The surface this binder covers, on a nucleotidyltransferase domain-containing protein from Hyphomicrobiales, runs from one face of a helix across a strand and into a loop. Acidic side chains are scattered over it, among nonpolar patches and exposed tryptophans.

The target sequence is: MSGYVTLRERHERKLAEYQASVEALKPMLAAYAREHGGAFILFGSAARGTPNDQSDVDILVDFPEANAMVACGFAEDSCWRLGLKPDVRPVIWTSGKVVARARAEGLILA

The starting design, an 88-residue helical minibinder, is: DEEEIIEELEEFERQLEGLRRFQRFRFRVARRAGASERRLRELRRSIFKLLRLARDHYRKKLRGSEEGREIVEIIFELYEEAIEEIMQ

Structure prediction before any mutation:
Amino acid sequence: MSGYVTLRERHERKLAEYQASVEALKPMLAAYAREHGGAFILFGSAARGTPNDQSDVDILVDFPEANAMVACGFAEDSCWRLGLKPDVRPVIWTSGKVVARARAEGLILA
Amino acid sequence: DEEEIIEELEEFERQLEGLRRFQRFRFRVARRAGASERRLRELRRSIFKLLRLARDHYRKKLRGSEEGREIVEIIFELYEEAIEEIMQ
């Protein structure tokens, strides 16, 4: 078998692993949000279904101010445990245009 | 007005102090848990990204005050240095 077939198969496997990790991430974030009174919003390429294995996982953290930093940490730690590259932002420090687009196009996890 | 600018600057400092305290705790926990050097670098990148997001947010809130924006930069730089020391 040629090395070109092996490289394509390796790429497809890594993308599948990425997608499986994102699917595992969703219930973890939703459960945390339900327990702690907030929400996460998954947005960007992971939410649109257009990721590659180098894509960041874009997450907005919509929690009360007192809890937002801890929730950011939880989201990051969860991503790292799953081998994902988090790009986590609290809503309070994010422009209203970006937040509105994320709410419209993203997946709310609560 | 001047009182409103001062209130925003005080809020910025409060937010950065909260970030510093939480990240110091988080970094220490990660080290005690045996986190890899790669994981510690990822955490460091995230901390500085959050610091920059906060700075950018307060610079926008204070765009009507050149002096206010300059003070935001000064506070940002002080916290950047303080957070760097945690990561040593």

All structures and binding outcomes here come from computational prediction, not from measurement. Mutations are always in the binder, and each design is made from the running best and compared with it, beginning with the starting design.

The first design changes F to D at position 22 and E to A at position 42. In the binder's first helix, F22 lies against the target's M69, V70 and G73; in its second, E42 rests on the target's W80. Predicted affinity decreases. A42 still reaches W80, and the binder's L19 picks up M69, but D22 only grazes M69 and V70. A small, charged side chain is probably a poor cover for this nonpolar patch.

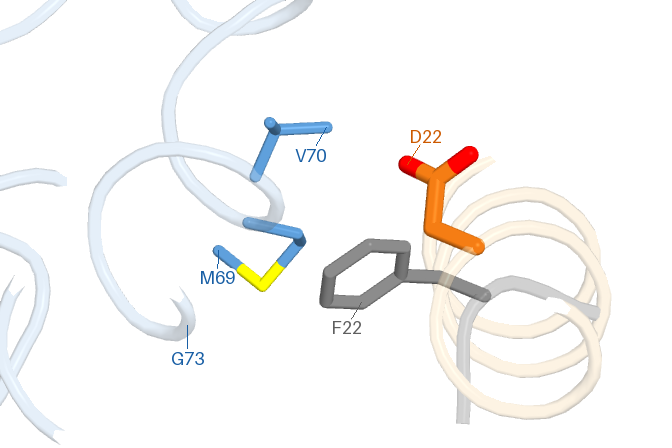
F to D at position 22 beside target M69, V70 and G73, with the old side chain gray, the new one orange and target residues blue. Each close-up shows one of several predicted models, with close polar atoms joined by dashes; some don't hold up in repeat predictions, and the text doesn't count them.

Next, R to K at position 26 accompanies E to A at position 42, the W80 contact. R26, in the first helix, forms salt bridges with the target's E76 and D77 and hydrogen-bonds to the backbone of G73. The calculation strongly disfavors the pair and finds no reliable pose. Since A42 allowed a pose before, suspicion falls on lysine, which keeps the charge but lacks arginine's broad array of hydrogen-bond donors.

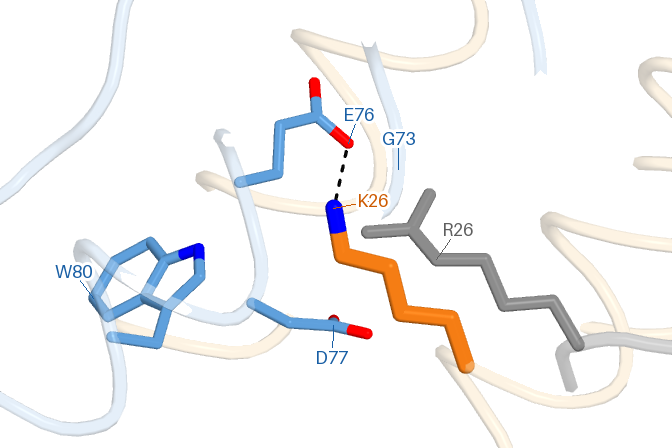
R to K at position 26, with target G73, E76, D77 and W80.

Another design changes L to V at position 43 and H to M at position 57, both in the second helix. L43 touches the target's W80, while H57 lies on W93 and hydrogen-bonds to the backbone of I92. Predicted affinity falls sharply, and the binder's placement becomes uncertain. Either the shorter reach of valine or the loss of the histidine ring could be responsible.

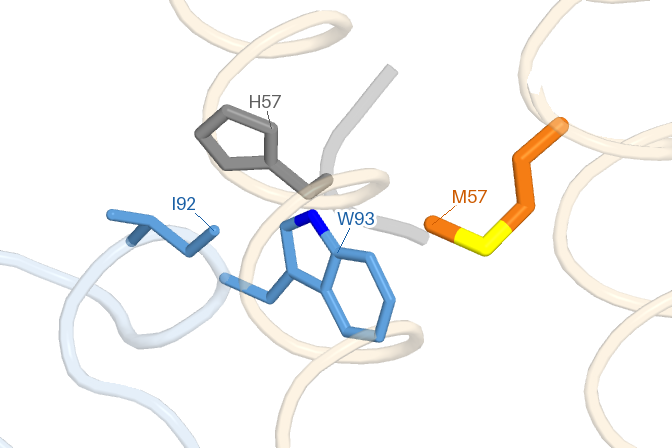
H to M at position 57, overlaid on the earlier pose, with target I92 and W93.

E to V at position 42 is combined with L to K at position 50, altering the second helix where it meets the target's W80 and P90, respectively. This design is heavily disfavored by the calculation. V42 keeps W80, but K50 leaves P90 to touch C72 and pair with E76. The binder's R39 gains a salt bridge to D77, and its L43 loses W80. The new charge pairs apparently do not repay the lost nonpolar packing.

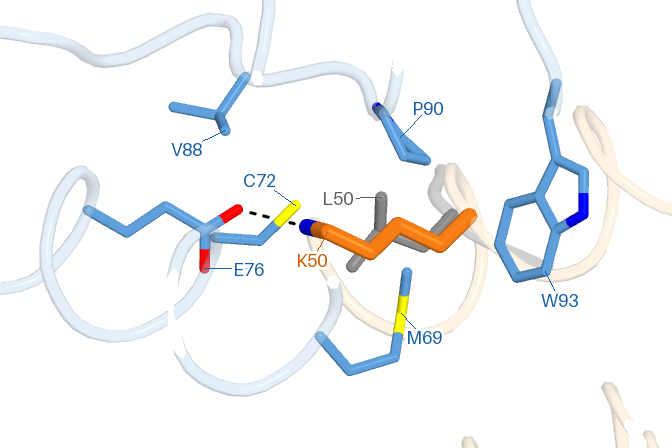
L to K at position 50, with target C72, E76 and P90 among its neighbors.

The next mutations are E to R at position 42, on the target's W80, and L to R at position 53, where the second helix leans on the target's R89 and W93. Predicted affinity increases, and the design becomes the running best, carrying both arginines forward. R42 stays on W80, while R53 forms a salt bridge with D87 and lies against R89 despite their like charges. The binder's first helix also gains contacts: R14 with E65, Q15 with I92 and L19 with M69. Added positive charge plausibly suits this acidic surface, though neither mutation can be credited alone.

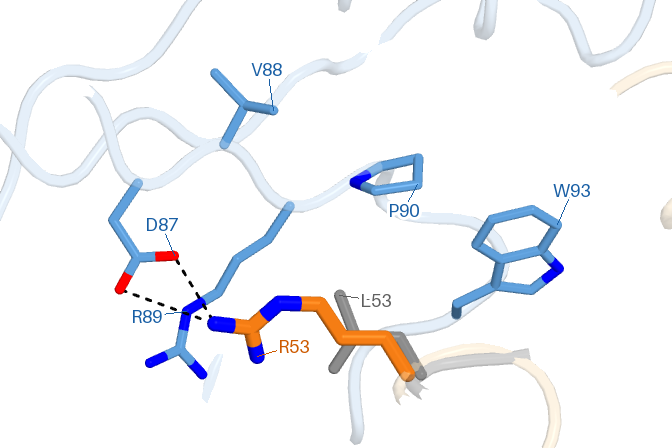
L to R at position 53, with target D87, R89 and W93 among its neighbors.

R to I at position 42 then joins H to L at position 57. R42 rests on the target's W80, and H57 contacts the loop at I92, W93 and T94. The result is a large decrease in predicted affinity, with no dependable pose. Leucine, like methionine before it, may be a poor substitute for a flat ring, although the lost charge at 42 could also matter.

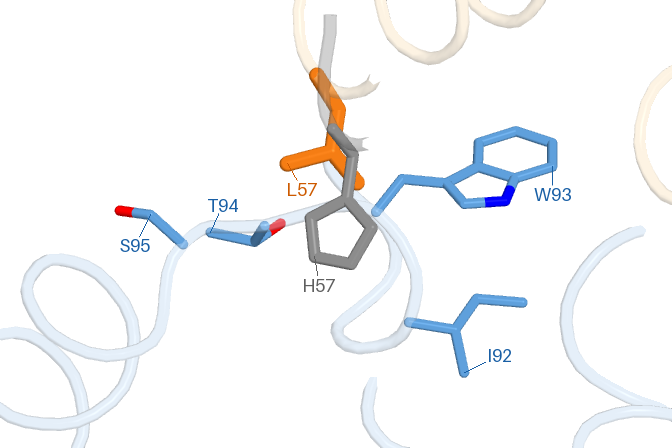
H to L at position 57, with target I92, W93, T94 and S95.

Histidine enters twice in the following design, as R to H at position 26 and K to H at position 49. R26 pairs with the target's E76 and D77, and K49, in the second helix, pairs with D87. The calculation disfavors this by a wide margin and cannot settle on a complex. Histidine is shorter and mostly neutral, so it is unlikely to sustain the salt bridges at either site.

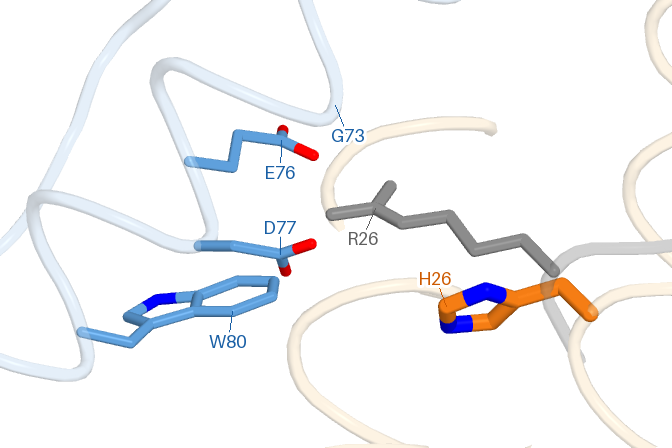
R to H at position 26, overlaid on the earlier pose, with target G73, E76 and D77.

E to D at position 11 is tested with K to L at position 49. E11, in the first helix, sits near the like-charged E65 of the target, and K49 bridges to D87. Predicted affinity drops steeply. D11 remains near E65, and L49 makes no lasting contact. The binder's Q15 loses its packing on I92 and its hydrogen bond to W93, and L50 loses P90. The design seems to sacrifice an attraction without relieving a repulsion.

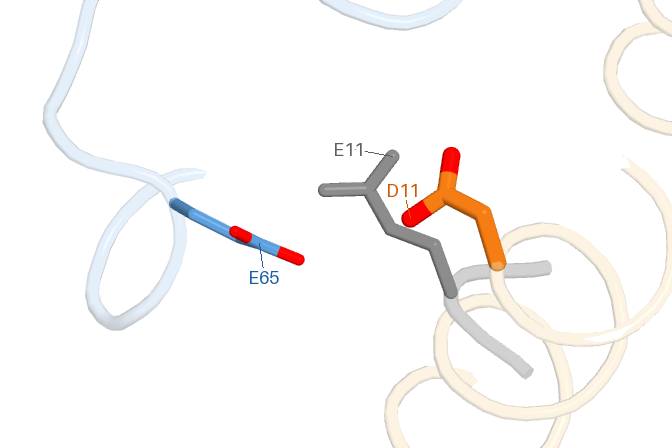
E to D at position 11, with target E65.

Another pairing is R to W at position 42, over the target's W80, and R to D at position 53, beside its D87 and R89. It is strongly disfavored by the calculation, and the binder adopts a different pose. W42 touches D56, W80, K85 and P86 and hydrogen-bonds to the P86 backbone, while D53 pairs with R89. Attractive as these contacts look, they may come at the expense of the original fit.

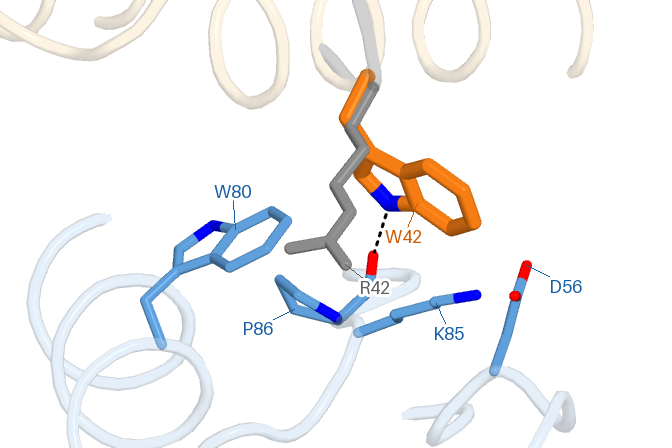
R to W at position 42, with the old binder overlaid on the new pose, beside target D56, W80, K85 and P86.

R to Y at position 26 and R to E at position 53 replace the arginines that pair with the target's E76 and D77 and with its D87. Predicted affinity decreases greatly, and no trustworthy pose emerges. Tyrosine offers no positive charge, and glutamate may be repelled by D87 even with R89 nearby.

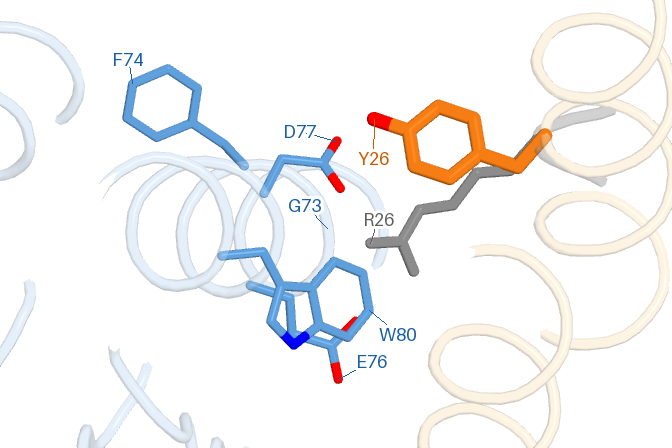
R to Y at position 26, overlaid on the earlier pose, with target G73, F74, E76 and D77.

The next design changes F to M at position 22, on the target's M69, V70 and G73, and S to D at position 46, where the second helix hydrogen-bonds to the target's E76. The calculation weighs heavily against it, leaving the pose unresolved. Aspartate would face another carboxylate, and flexible methionine may cover the nonpolar patch less well than a ring.

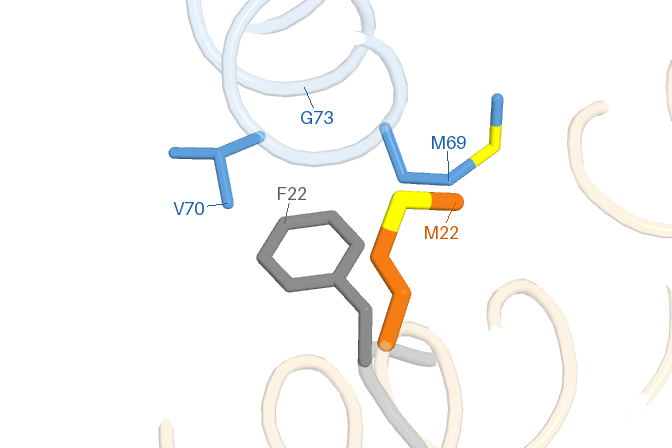
F to M at position 22, overlaid on the earlier pose, with target M69, V70 and G73.

R to L at position 26 comes with K to S at position 60. R26 engages the target's G73, E76 and D77, whereas K60, in the second helix, has no persistent partner. A large loss of predicted affinity follows, without a credible pose. Position 26 is the likelier cause, since leucine can make neither salt bridges nor side-chain hydrogen bonds.

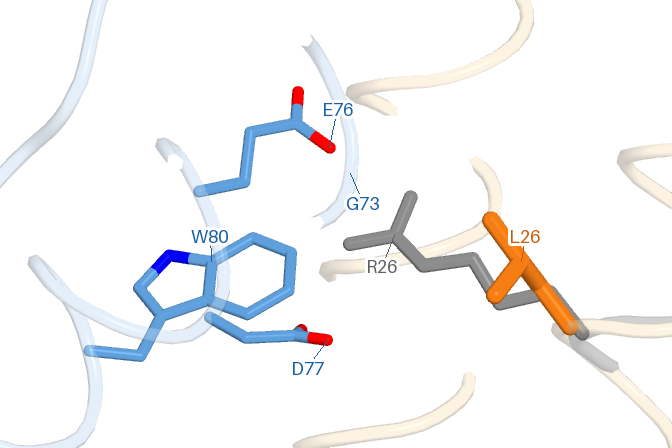
R to L at position 26, overlaid on the earlier pose, with target G73, E76 and D77.

R to M at position 26 and R to I at position 53 put nonpolar side chains where arginines meet the target's E76, D77 and D87. This design is sharply disfavored by the calculation, which cannot place it with confidence. The starting design managed with leucine at 53, whereas every replacement of R26 has accompanied a lost pose, again implicating that arginine.

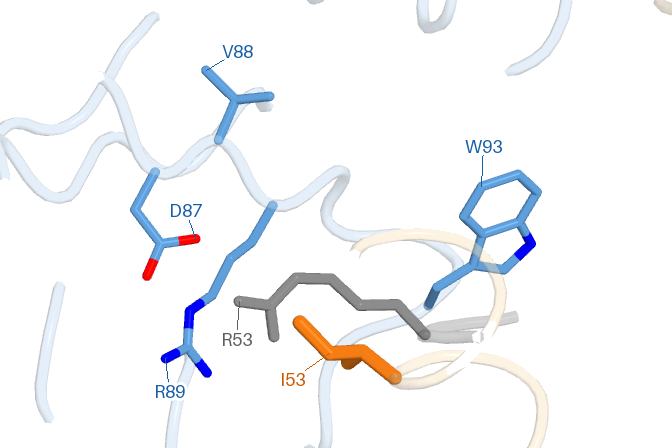
R to I at position 53, overlaid on the earlier pose, with target D87, V88, R89 and W93.

R to Y at position 39 is paired with H to F at position 57. R39, in the second helix, forms a salt bridge with the target's D77; H57 lies on W93 and T94 and hydrogen-bonds to the I92 backbone. The design is favored by the calculation, and both mutations pass into the new running best. Y39 hydrogen-bonds to D77 and lies against W80, while F57 covers I92, W93 and T94. The hydrogen bond from position 57 is gone, as is that between the binder's Q15 and E65. Aromatic packing against the tryptophans probably compensates, though the two rings' contributions cannot be separated.

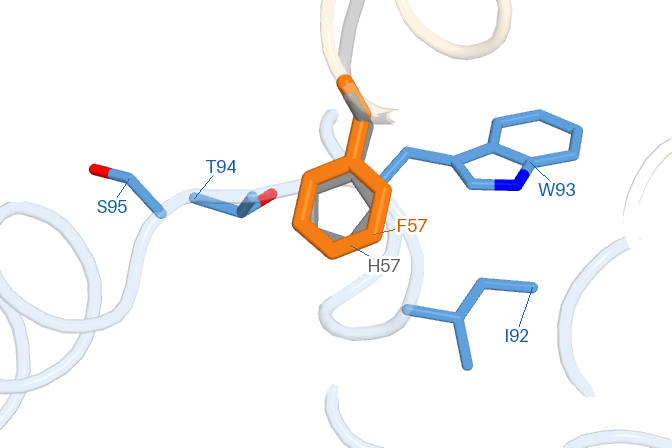
H to F at position 57, with target I92, W93, T94 and S95.

R to E at position 38 and R to Q at position 53 follow, both in the second helix. R38 has no stable contact, and R53 meets the target's D87 and R89. Predicted affinity is essentially unchanged, so neither mutation is kept. E38 also finds no partner, while Q53 stays against R89 and hydrogen-bonds to the V88 backbone. The binder's Q15 regains E65 but loses packing on W93, and its S46 slips off W80. A neutral hydrogen bond can apparently stand in for the salt bridge at 53.

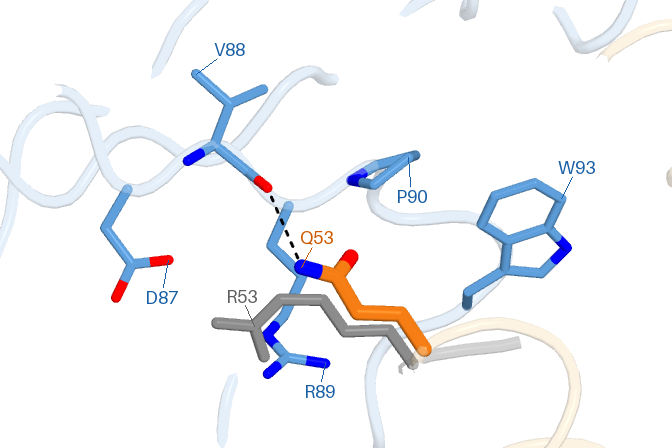
R to Q at position 53, with target D87, V88 and R89 among its neighbors.

L to Q at position 50 is combined with R to P at position 53. L50 nestles against the target's P90 and W93, and R53 contacts D87 and R89. Predicted affinity declines steeply, and no convincing complex forms. Proline probably distorts the second helix, while glutamine brings a polar group into a nonpolar contact.

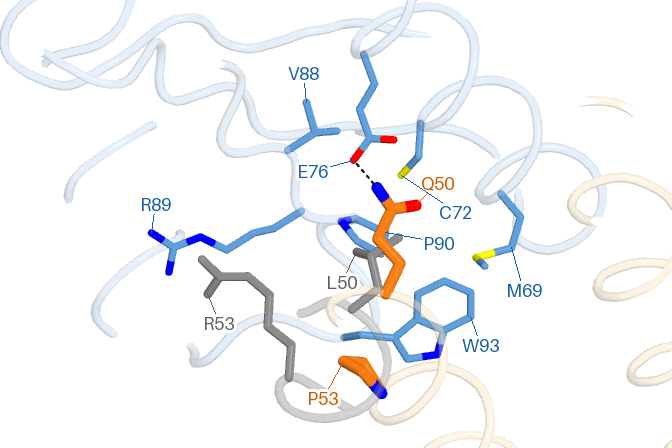
L to Q at position 50 and R to P at position 53, with target R89, P90 and W93 among their neighbors.

K to G at position 49 and F to L at position 57 alter the binder's salt bridge to D87 and its packing on I92, W93 and T94. The calculation strongly disfavors the design and leaves its position in doubt. Glycine removes the charge and tends to loosen a helix, and leucine again lacks the ring that seems to suit this loop.

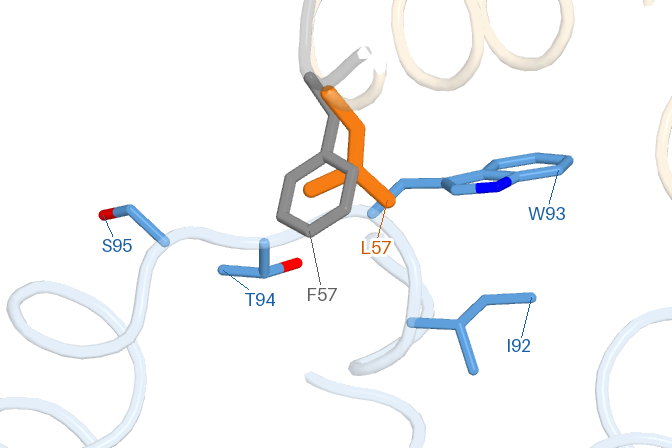
F to L at position 57, overlaid on the earlier pose, with target I92, W93, T94 and S95.

The best design overall carries Y39, R42, R53 and F57. Its modelled interface is confident, and its predicted affinity is far above that of the starting design.

Its sequence is: DEEEIIEELEEFERQLEGLRRFQRFRFRVARRAGASERYLRRLRRSIFKLLRRARDFYRKKLRGSEEGREIVEIIFELYEEAIEEIMQ

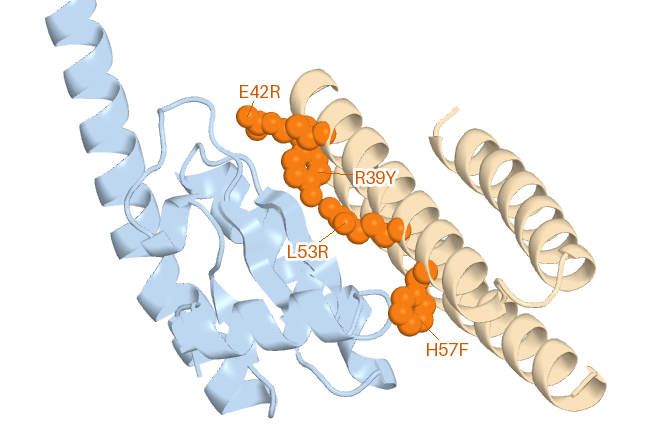
The whole final complex, with the target pale blue, the binder pale orange and side chains that differ from the start as orange spheres.

Because the mutations came in pairs, the preferences at single positions are inferences. For the target's acidic groups, the predictions favor arginine specifically at binder position 26, facing E76 and D77, a small hydrogen-bond donor at 46 for E76, and lysine at 49 for D87. Position 53 accepts a long polar side chain, arginine or glutamine. For the nonpolar patches, they favor phenylalanine at 22 over M69, V70 and G73, leucine at 50 against P90 and W93, an aromatic ring at 57 on the W93 loop, and tyrosine at 39 with arginine at 42 around W80. They disfavor acidic residues at 22, 46 and 53, polar ones at 50, non-aromatic ones at 57, proline or glycine in the second helix, and any loss of R26 or K49.